The target is a bacterial multi-ubiquitin domain-containing protein: MSNEHAKNGNDFTPIIIDNKPYKAPKSPMTGSELRALAVPPIASDYELWLEMPGDDDDKIADNQAVELKPGMHFYSVLGQINPGASDGTL

The starting binder is a nanobody: QVQLQESGGGLVQAGGSLRLSCAVSGSFSSIEMSGWYRQAPGKQREFVASIFDDGDTSYRDSVKGRFTISRDNAKNTVYLQMNSLKPEDTAVYYCNALVKLSEDSGKYELYWGQGTQVTVSS

Predicted structure:
């Protein structure tokens, strides 16, 4: 058996998504990559947010690159779906 | 309900060593991730090292090769071995732990210790 995974902990950033710990394999990561890192992956009907102590939290766009720092806390929030609140601005 | 207590800080000459301990006590199922952070006067708290339940570790670049994080699951204790200490390592060191409170709930919670002072004289 020559298949082995080298656990090289020095090459990841420890982060939190929805109160679970994850090993981010690179920095920066986009919102799409962060969604895919989560288990289960964060579905498109959820918003991804970064908790900002002392500031307003940041909503993370799918193509937005986030420079990761250890201990960053991301969370998902179901996007609001309201049948009576659909605005056709056309 | 979960408490973290750091110990092992103190005054040490440059080039010396210290070993910090972080004892995790209370009602919980497991420590999923733990780490050490530090804060010097007038500076923001910064990451030092982390360890996951599978033993994987991550380090701040400036401490790689000098500091080693480890854990003893039987004692619910996380350690930071600090070697080749430099004056710039002077700070209050805090541990944290992300714990799973129970296997049934799957709820995770992050706890912080109160900190221990490390002072490295030149």
């Amino acid at each position: 058996m020559s298949n082995e995974h080298a656990k090289n902990g020095n090459d990841f950033t420890p982060i939190i998504i929805d109160n679970k710990p994850y090993k981010a394999p690179k920095s920066p990561m986009t919102g799409s990559e962060l969604r895919a890192l989560a288990v289960p992956p964060i579905a498109s009907d959820y918003e991804l947010w970064l908790e900002m102590p002392g500031d307003d939290d940041d909503k993370i766009a799918d193509n937005q690159a986030v420079e990761l720092k250890p201990g960053m806390h991301f969370y998902s929030v179901l996007g609001q779906i309201n049948p009576g609140a659909s605005d056709g601005t056309l | 309900q979960v408490q973290l207590q750091e110990s092992g800080g103190g005054l040490v000459q440059a080039g010396g060593s210290l070993r910090l301990s972080c004892a995790v006590s209370g009602s919980f199922s497991s420590i999923e991730m733990s780490g050490w952070y530090r804060q010097a006067p007038g500076k923001q708290r910064e990451f030092v090292a982390s360890i996951f339940d599978d033993g994987d570790t991550s380090y701040r670049d400036s401490v790689k090769g000098r500091f080693t994080i480890s854990r003893d699951n039987a004692k619910n204790t996380v350690y930071l071995q600090m070697n080749s200490l430099k004056p710039e390592d002077t700070a209050v060191y805090y541990c944290n732990a992300l714990v799973k409170l129970s296997e049934d709930s799957g709820k995770y919670e992050l706890y912080w210790g109160q900190g221990t002072q490390v002072t490295v004289s030149s």

The site centres on target strands bearing Phe12, Pro14, Ile16 and Pro21, a nonpolar surface flanked by Lys20 and Lys23. The nanobody meets it with all three CDR loops and part of its framework. Structures and binding outcomes alike are computed, with nothing measured experimentally.

Residues are numbered sequentially along each chain, not by an antibody scheme. All mutations are in the binder, and each variant is built from and compared with the reference, the best design so far.

## Positions 57 and 110

With valine in place of both Thr57 and Leu110, the nanobody is predicted to bind more weakly. Position 57, in CDR2, loses a backbone hydrogen bond to target Asn10, although binder Tyr59 gains one. In CDR3, position 110 still grazes target Ile16, but Tyr108 loses its packing against target Pro21.

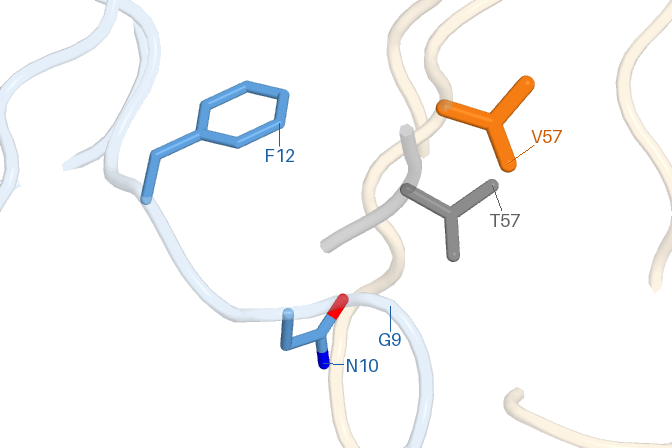
Valine (orange) in place of Thr57 (gray), with target Gly9, Asn10 and Phe12 in blue. Dashes in these pictures mark polar contacts in a single prediction; the text goes by what most predictions agree on, which may be fewer bonds.

## Positions 32 and 58

Aspartate in place of Glu32 and proline in place of Ser58 make predicted binding much weaker. In the reference, CDR1's Glu32 only brushes target Pro21, while CDR2's Ser58 hydrogen-bonds to the backbone of target Phe12. Proline may distort CDR2, but the variant cannot be placed reliably, so its contacts are unknown.

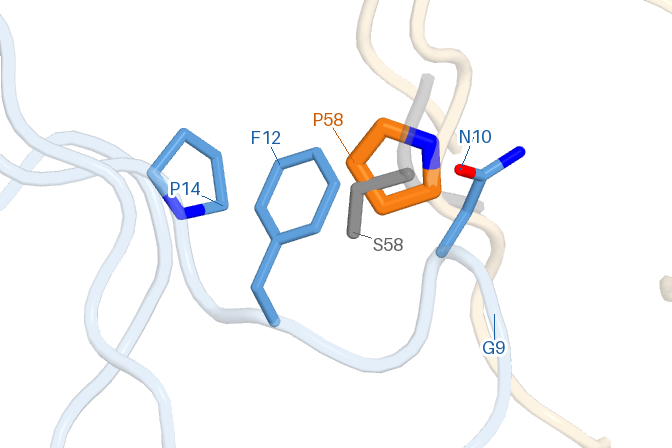
Proline in place of Ser58, with target Asn10, Phe12 and Pro14.

## Positions 98 and 108

A variant with aspartate in place of Leu98 and leucine in place of Tyr108 is predicted to bind far more weakly. Both original CDR3 residues rest against target Lys20 and Pro21. No dependable complex emerges, perhaps because a charge enters nonpolar packing as an aromatic face leaves.

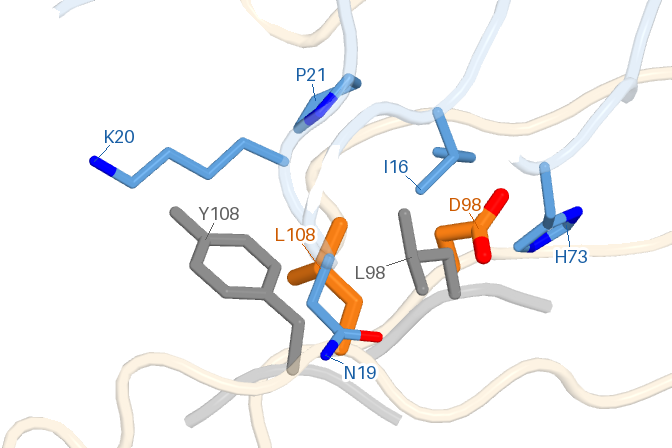
Aspartate at 98 and leucine at 108, with target Asn19, Lys20 and Pro21.

## Positions 54 and 58

Serine in place of Asp54, with arginine in place of Ser58, greatly weakens predicted binding. CDR2 gives up a salt bridge to target Lys23 and acquires a long, positive side chain that the lysine may repel. The binding geometry becomes uncertain.

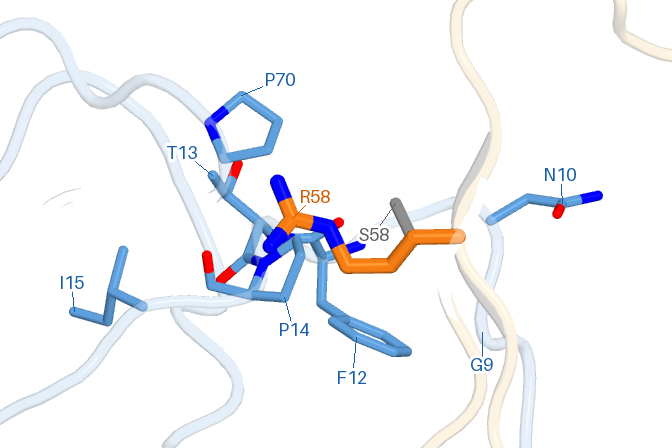
Arginine at 58, overlaid on the reference pose with target Phe12 and Pro14.

## Positions 52 and 58

Given proline in place of Phe52 and phenylalanine in place of Ser58, the binder is expected to hold much more weakly. Phe52, in CDR2, spans target Phe12, Pro14, Pro21, Tyr22 and Lys23. A ring at 58 apparently cannot compensate, and no convincing arrangement results.

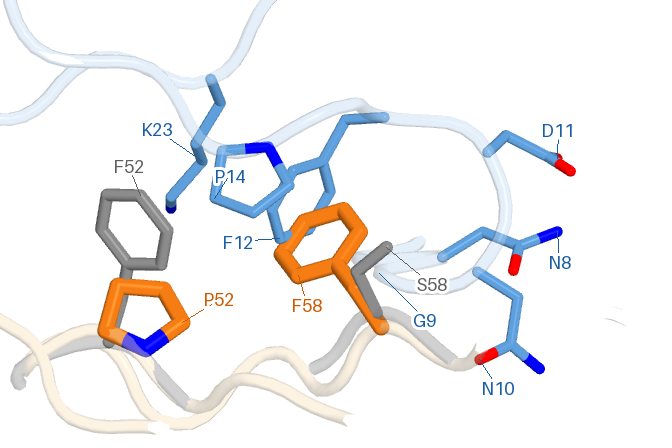
Proline at 52 and phenylalanine at 58, overlaid on the reference pose with target Phe12, Pro14 and Lys23.

## Positions 50 and 108

Predicted binding is far weaker with leucine in place of Ser50 and asparagine in place of Tyr108. Leucine may crowd CDR2's contact with target Pro14, and asparagine probably cannot cover target Asn19, Lys20 and Pro21 as tyrosine does. The new contacts are unresolved.

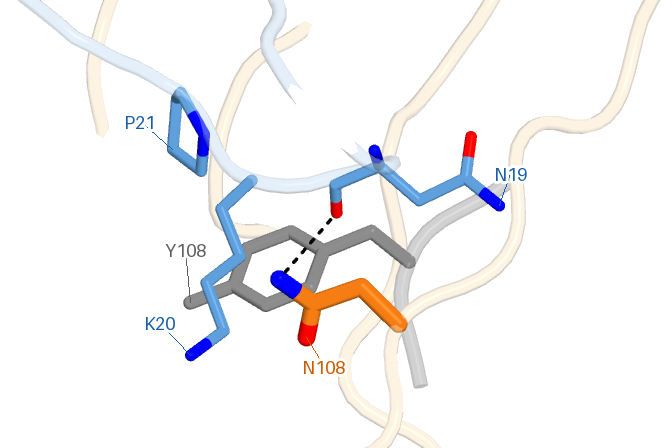
Asparagine in place of Tyr108, with target Asn19, Lys20 and Pro21.

## Positions 52 and 58 again

Isoleucine in place of Phe52 and aspartate in place of Ser58 yield a variant predicted to bind much more weakly. It has no trustworthy placement, plausibly because the flat ring over the target prolines is gone and a carboxylate replaces the hydroxyl beside target Phe12.

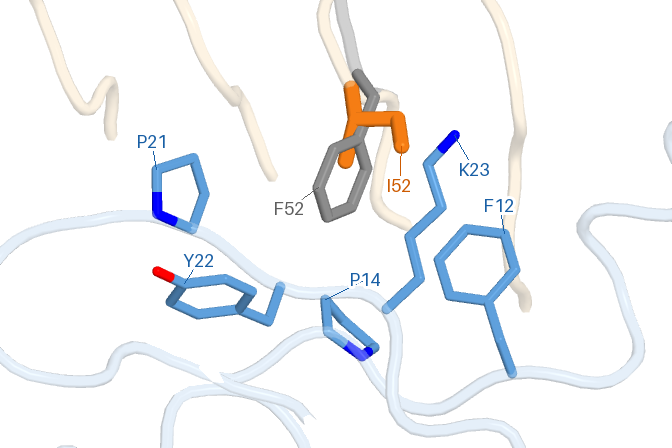
Isoleucine at 52, overlaid on the reference pose with target Pro14, Pro21 and Tyr22.

## Positions 33 and 110

With leucine in place of Met33 and threonine in place of Leu110, the nanobody is predicted to bind more tightly and becomes the reference. In CDR1, methionine meets target Ile16 and Pro21, whereas leucine bridges Pro14 and Pro21. Binder Phe47 and Ser50 cease packing against target Pro14, and Thr110 still only skims target Ile16. Branched leucine may fit the prolines better, though neither mutation is tested alone.

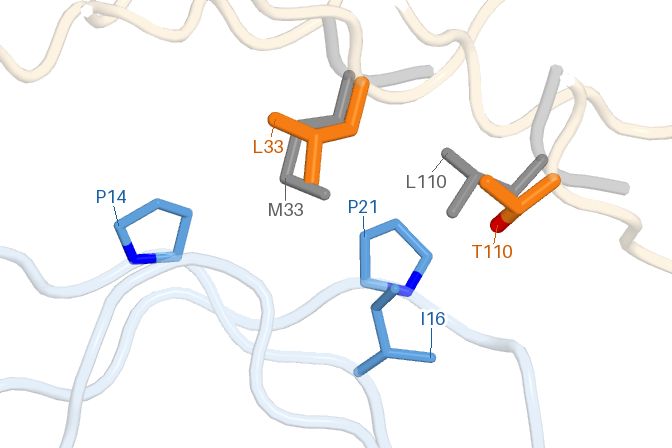
Leucine at 33 and threonine at 110, with target Pro14, Ile16 and Pro21.

## Positions 50 and 58

Leucine in place of Ser50 and aspartate in place of Ser58 sharply weaken predicted binding. In the new reference both serines lie by target Pro14, and Ser58 retains its bond to target Phe12. Added bulk or charge may fit poorly here, and the complex is left ill-defined.

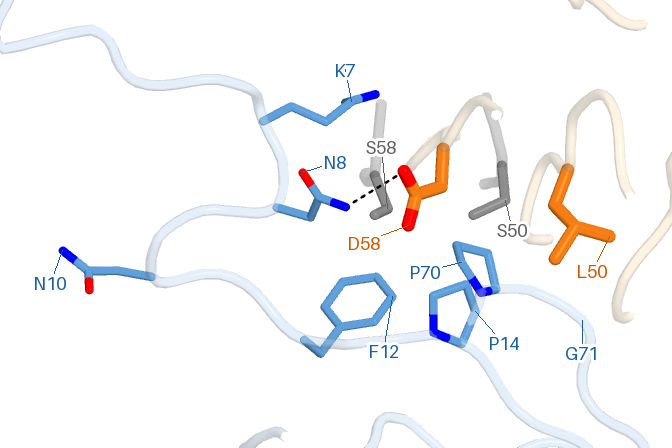
Leucine at 50 and aspartate at 58, with target Phe12, Pro14 and Pro70.

## Positions 52 and 57

The variant carrying aspartate in place of Phe52 and lysine in place of Thr57 is predicted to bind far more weakly. Its orientation is uncertain. Thr57 now only grazes target Gly9, so exchanging the ring for a charge beside the target prolines is a plausible, unproven cause.

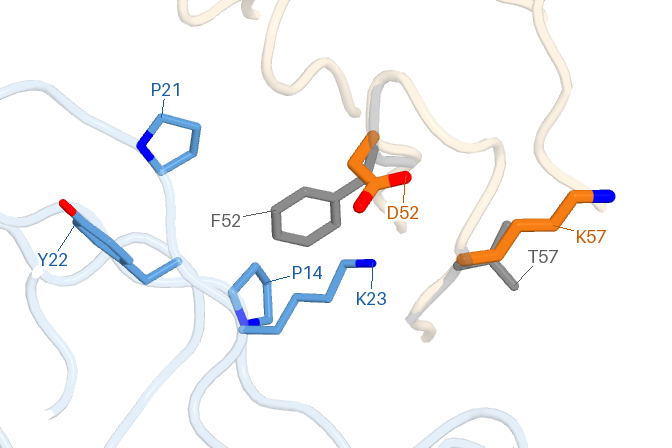
Aspartate at 52 and lysine at 57, overlaid on the reference pose with target Pro14, Pro21 and Lys23.

## Positions 34 and 58

Glycine in place of Ser34, with asparagine in place of Ser58, weakens predicted binding. Asn58 hydrogen-bonds to the backbone of target Gly9 as well as Phe12, but binder Leu33 loses its packing against target Pro14. Position 34 has no steady target contact in either form, though glycine might loosen CDR1.

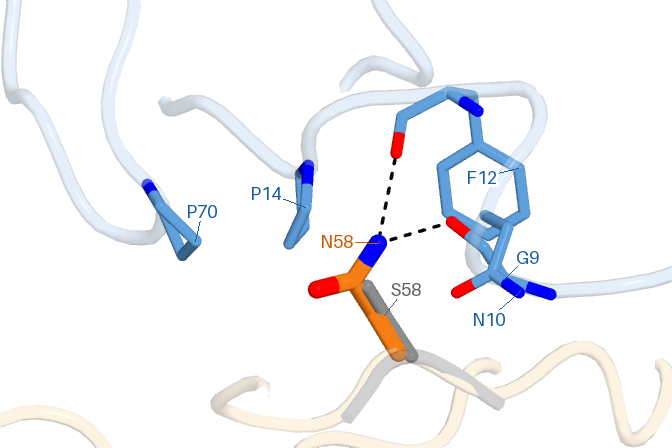
Asparagine in place of Ser58, with target Gly9, Phe12 and Pro14.

## Positions 50 and 54

With asparagine in place of Ser50 and proline in place of Asp54, modelled binding is much weaker. The mutations add bulk near target Pro14 and remove a salt bridge to target Lys23. Proline may also strain CDR2, and no reliable pose is found.

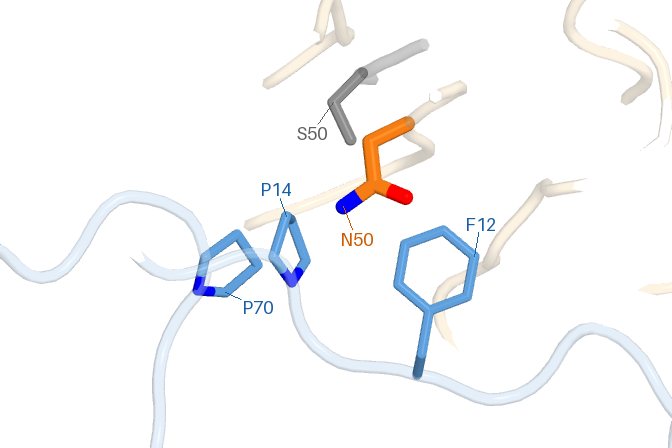
Asparagine in place of Ser50, with target Phe12, Pro14 and Pro70.

## Positions 58 and 108

Alanine in place of Ser58 and glutamate in place of Tyr108 give a nanobody predicted to bind far more weakly. Ala58 keeps target Pro14 but loses the hydrogen bond to Phe12, while Glu108 keeps target Asn19 but releases Lys20 and Pro21. The binder shifts, and its Leu33 no longer rests on target Pro14.

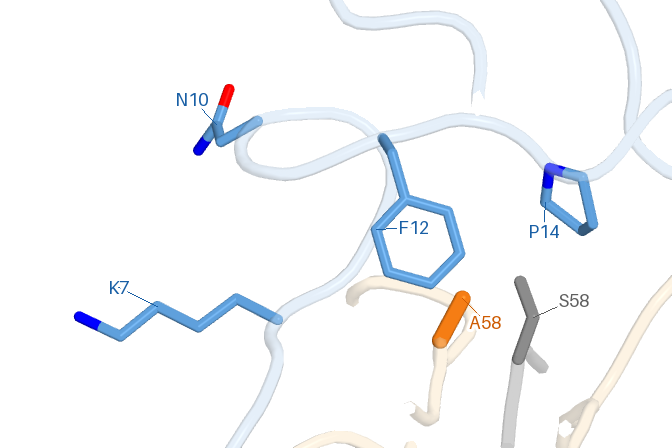
Alanine in place of Ser58, with target Phe12 and Pro14.

## Positions 52 and 108

Computed binding weakens greatly with leucine in place of Phe52 and glutamate in place of Tyr108. Both aromatic rings that meet target Pro21 disappear together, which probably explains why the variant finds no well-defined position.

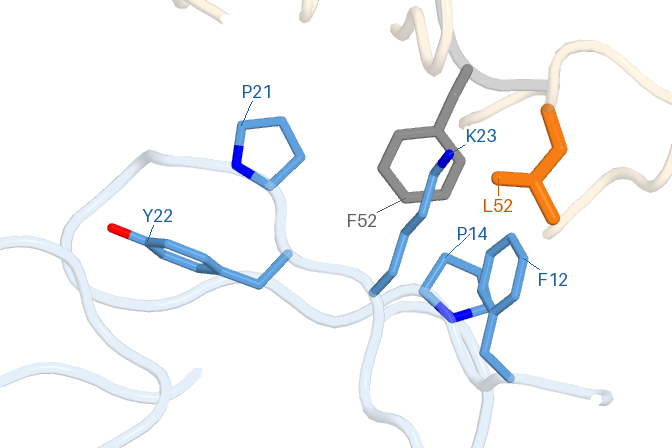
Leucine in place of Phe52, with target Pro14, Pro21 and Tyr22.

## Positions 52 and 98

Bearing tyrosine in place of Phe52 and glycine in place of Leu98, the binder is predicted to bind much more weakly. Tyrosine preserves the ring but adds a hydroxyl, while glycine removes the side chain lying against target Ile16 and Pro21. Either could be responsible, as the modelled complex is unreliable.

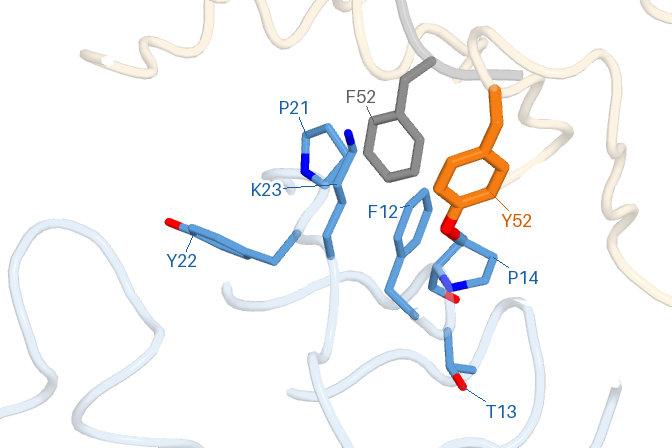
Tyrosine in place of Phe52, with target Pro14, Pro21 and Lys23.

## Positions 50 and 56

Histidine in place of Ser50 and isoleucine in place of Asp56 leave predicted binding far weaker. Asp56, in CDR2, lies against target Lys23 and forms a salt bridge that isoleucine cannot make. Histidine may also crowd target Pro14, though the new geometry is undetermined.

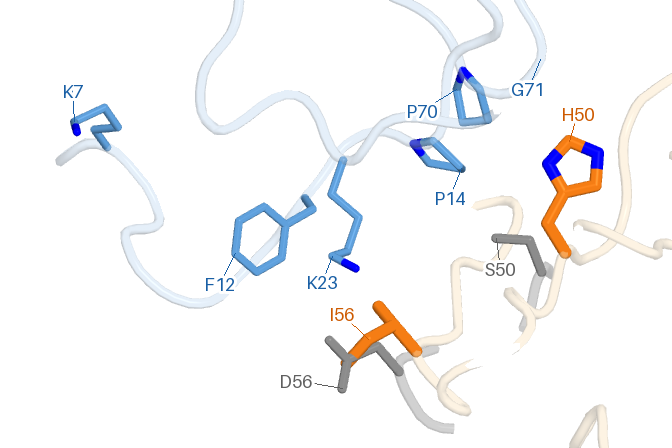
Histidine at 50 and isoleucine at 56, with target Phe12, Pro14 and Lys23.

## Positions 98 and 108 again

With arginine in place of Leu98 and phenylalanine in place of Tyr108, the variant is expected to bind much more weakly. It docks with little certainty despite keeping a ring at 108. A charge beside target Ile16 and Pro21 may be costly, as may the missing hydroxyl.

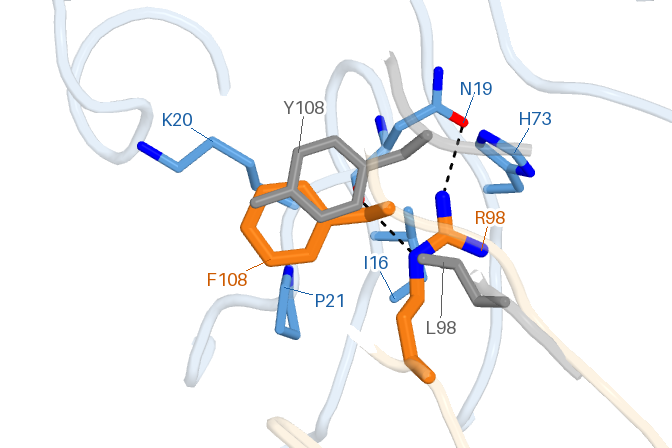
Arginine at 98 and phenylalanine at 108, with target Ile16, Lys20 and Pro21.

## Positions 98 and 106

Valine in place of Leu98 and aspartate in place of Gly106 produce a variant predicted to bind more tightly, and both are kept. Val98 retains target Pro21 while giving up Ile16. In CDR3, Asp106 lightly touches target Lys20 where glycine has no steady contact, suggesting some charge attraction. Binder Glu32 now packs against target Pro21, and binder Ser58 loses its hydrogen bond to target Phe12. The two mutations' contributions cannot be separated.

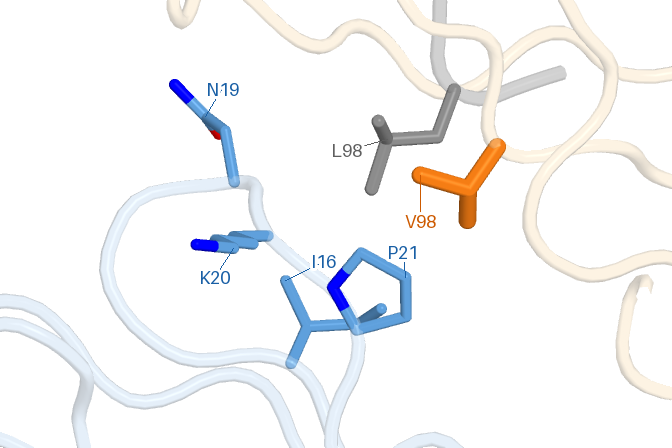
Valine in place of Leu98, with target Ile16, Lys20 and Pro21.

## What the target favors

The best design carries Leu33, Val98, Asp106 and Thr110, and is predicted to bind far more tightly than the start: QVQLQESGGGLVQAGGSLRLSCAVSGSFSSIELSGWYRQAPGKQREFVASIFDDGDTSYRDSVKGRFTISRDNAKNTVYLQMNSLKPEDTAVYYCNAVVKLSEDSDKYETYWGQGTQVTVSS

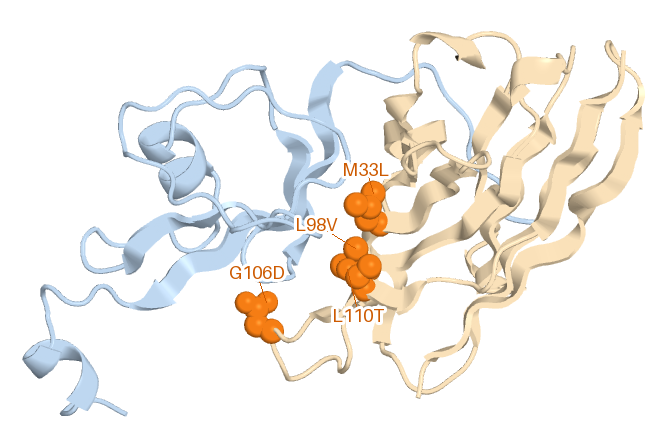
The final complex, with the target pale blue, the binder pale orange and side chains differing from the start as orange spheres.

The predictions favor nonpolar cover over target Pro14 and Pro21: phenylalanine at binder position 52, tyrosine at 108, and branched aliphatic residues at 33 and 98, with framework Phe47 against target Pro70. Around this core they favor acids facing the target's lysines, with Asp54 and Asp56 paired to Lys23 and, more tentatively, Asp106 near Lys20. Serine appears to suit positions 50 and 58, perhaps through its small size, since the best design does without the hydrogen bond from 58.

Because mutations come in pairs, each preference is an inference. Taken together, the predictions argue against replacing the aromatics at 52 and 108, removing either partner of target Lys23, enlarging 50 or 58, introducing proline into CDR2, or putting a charge or glycine at 98.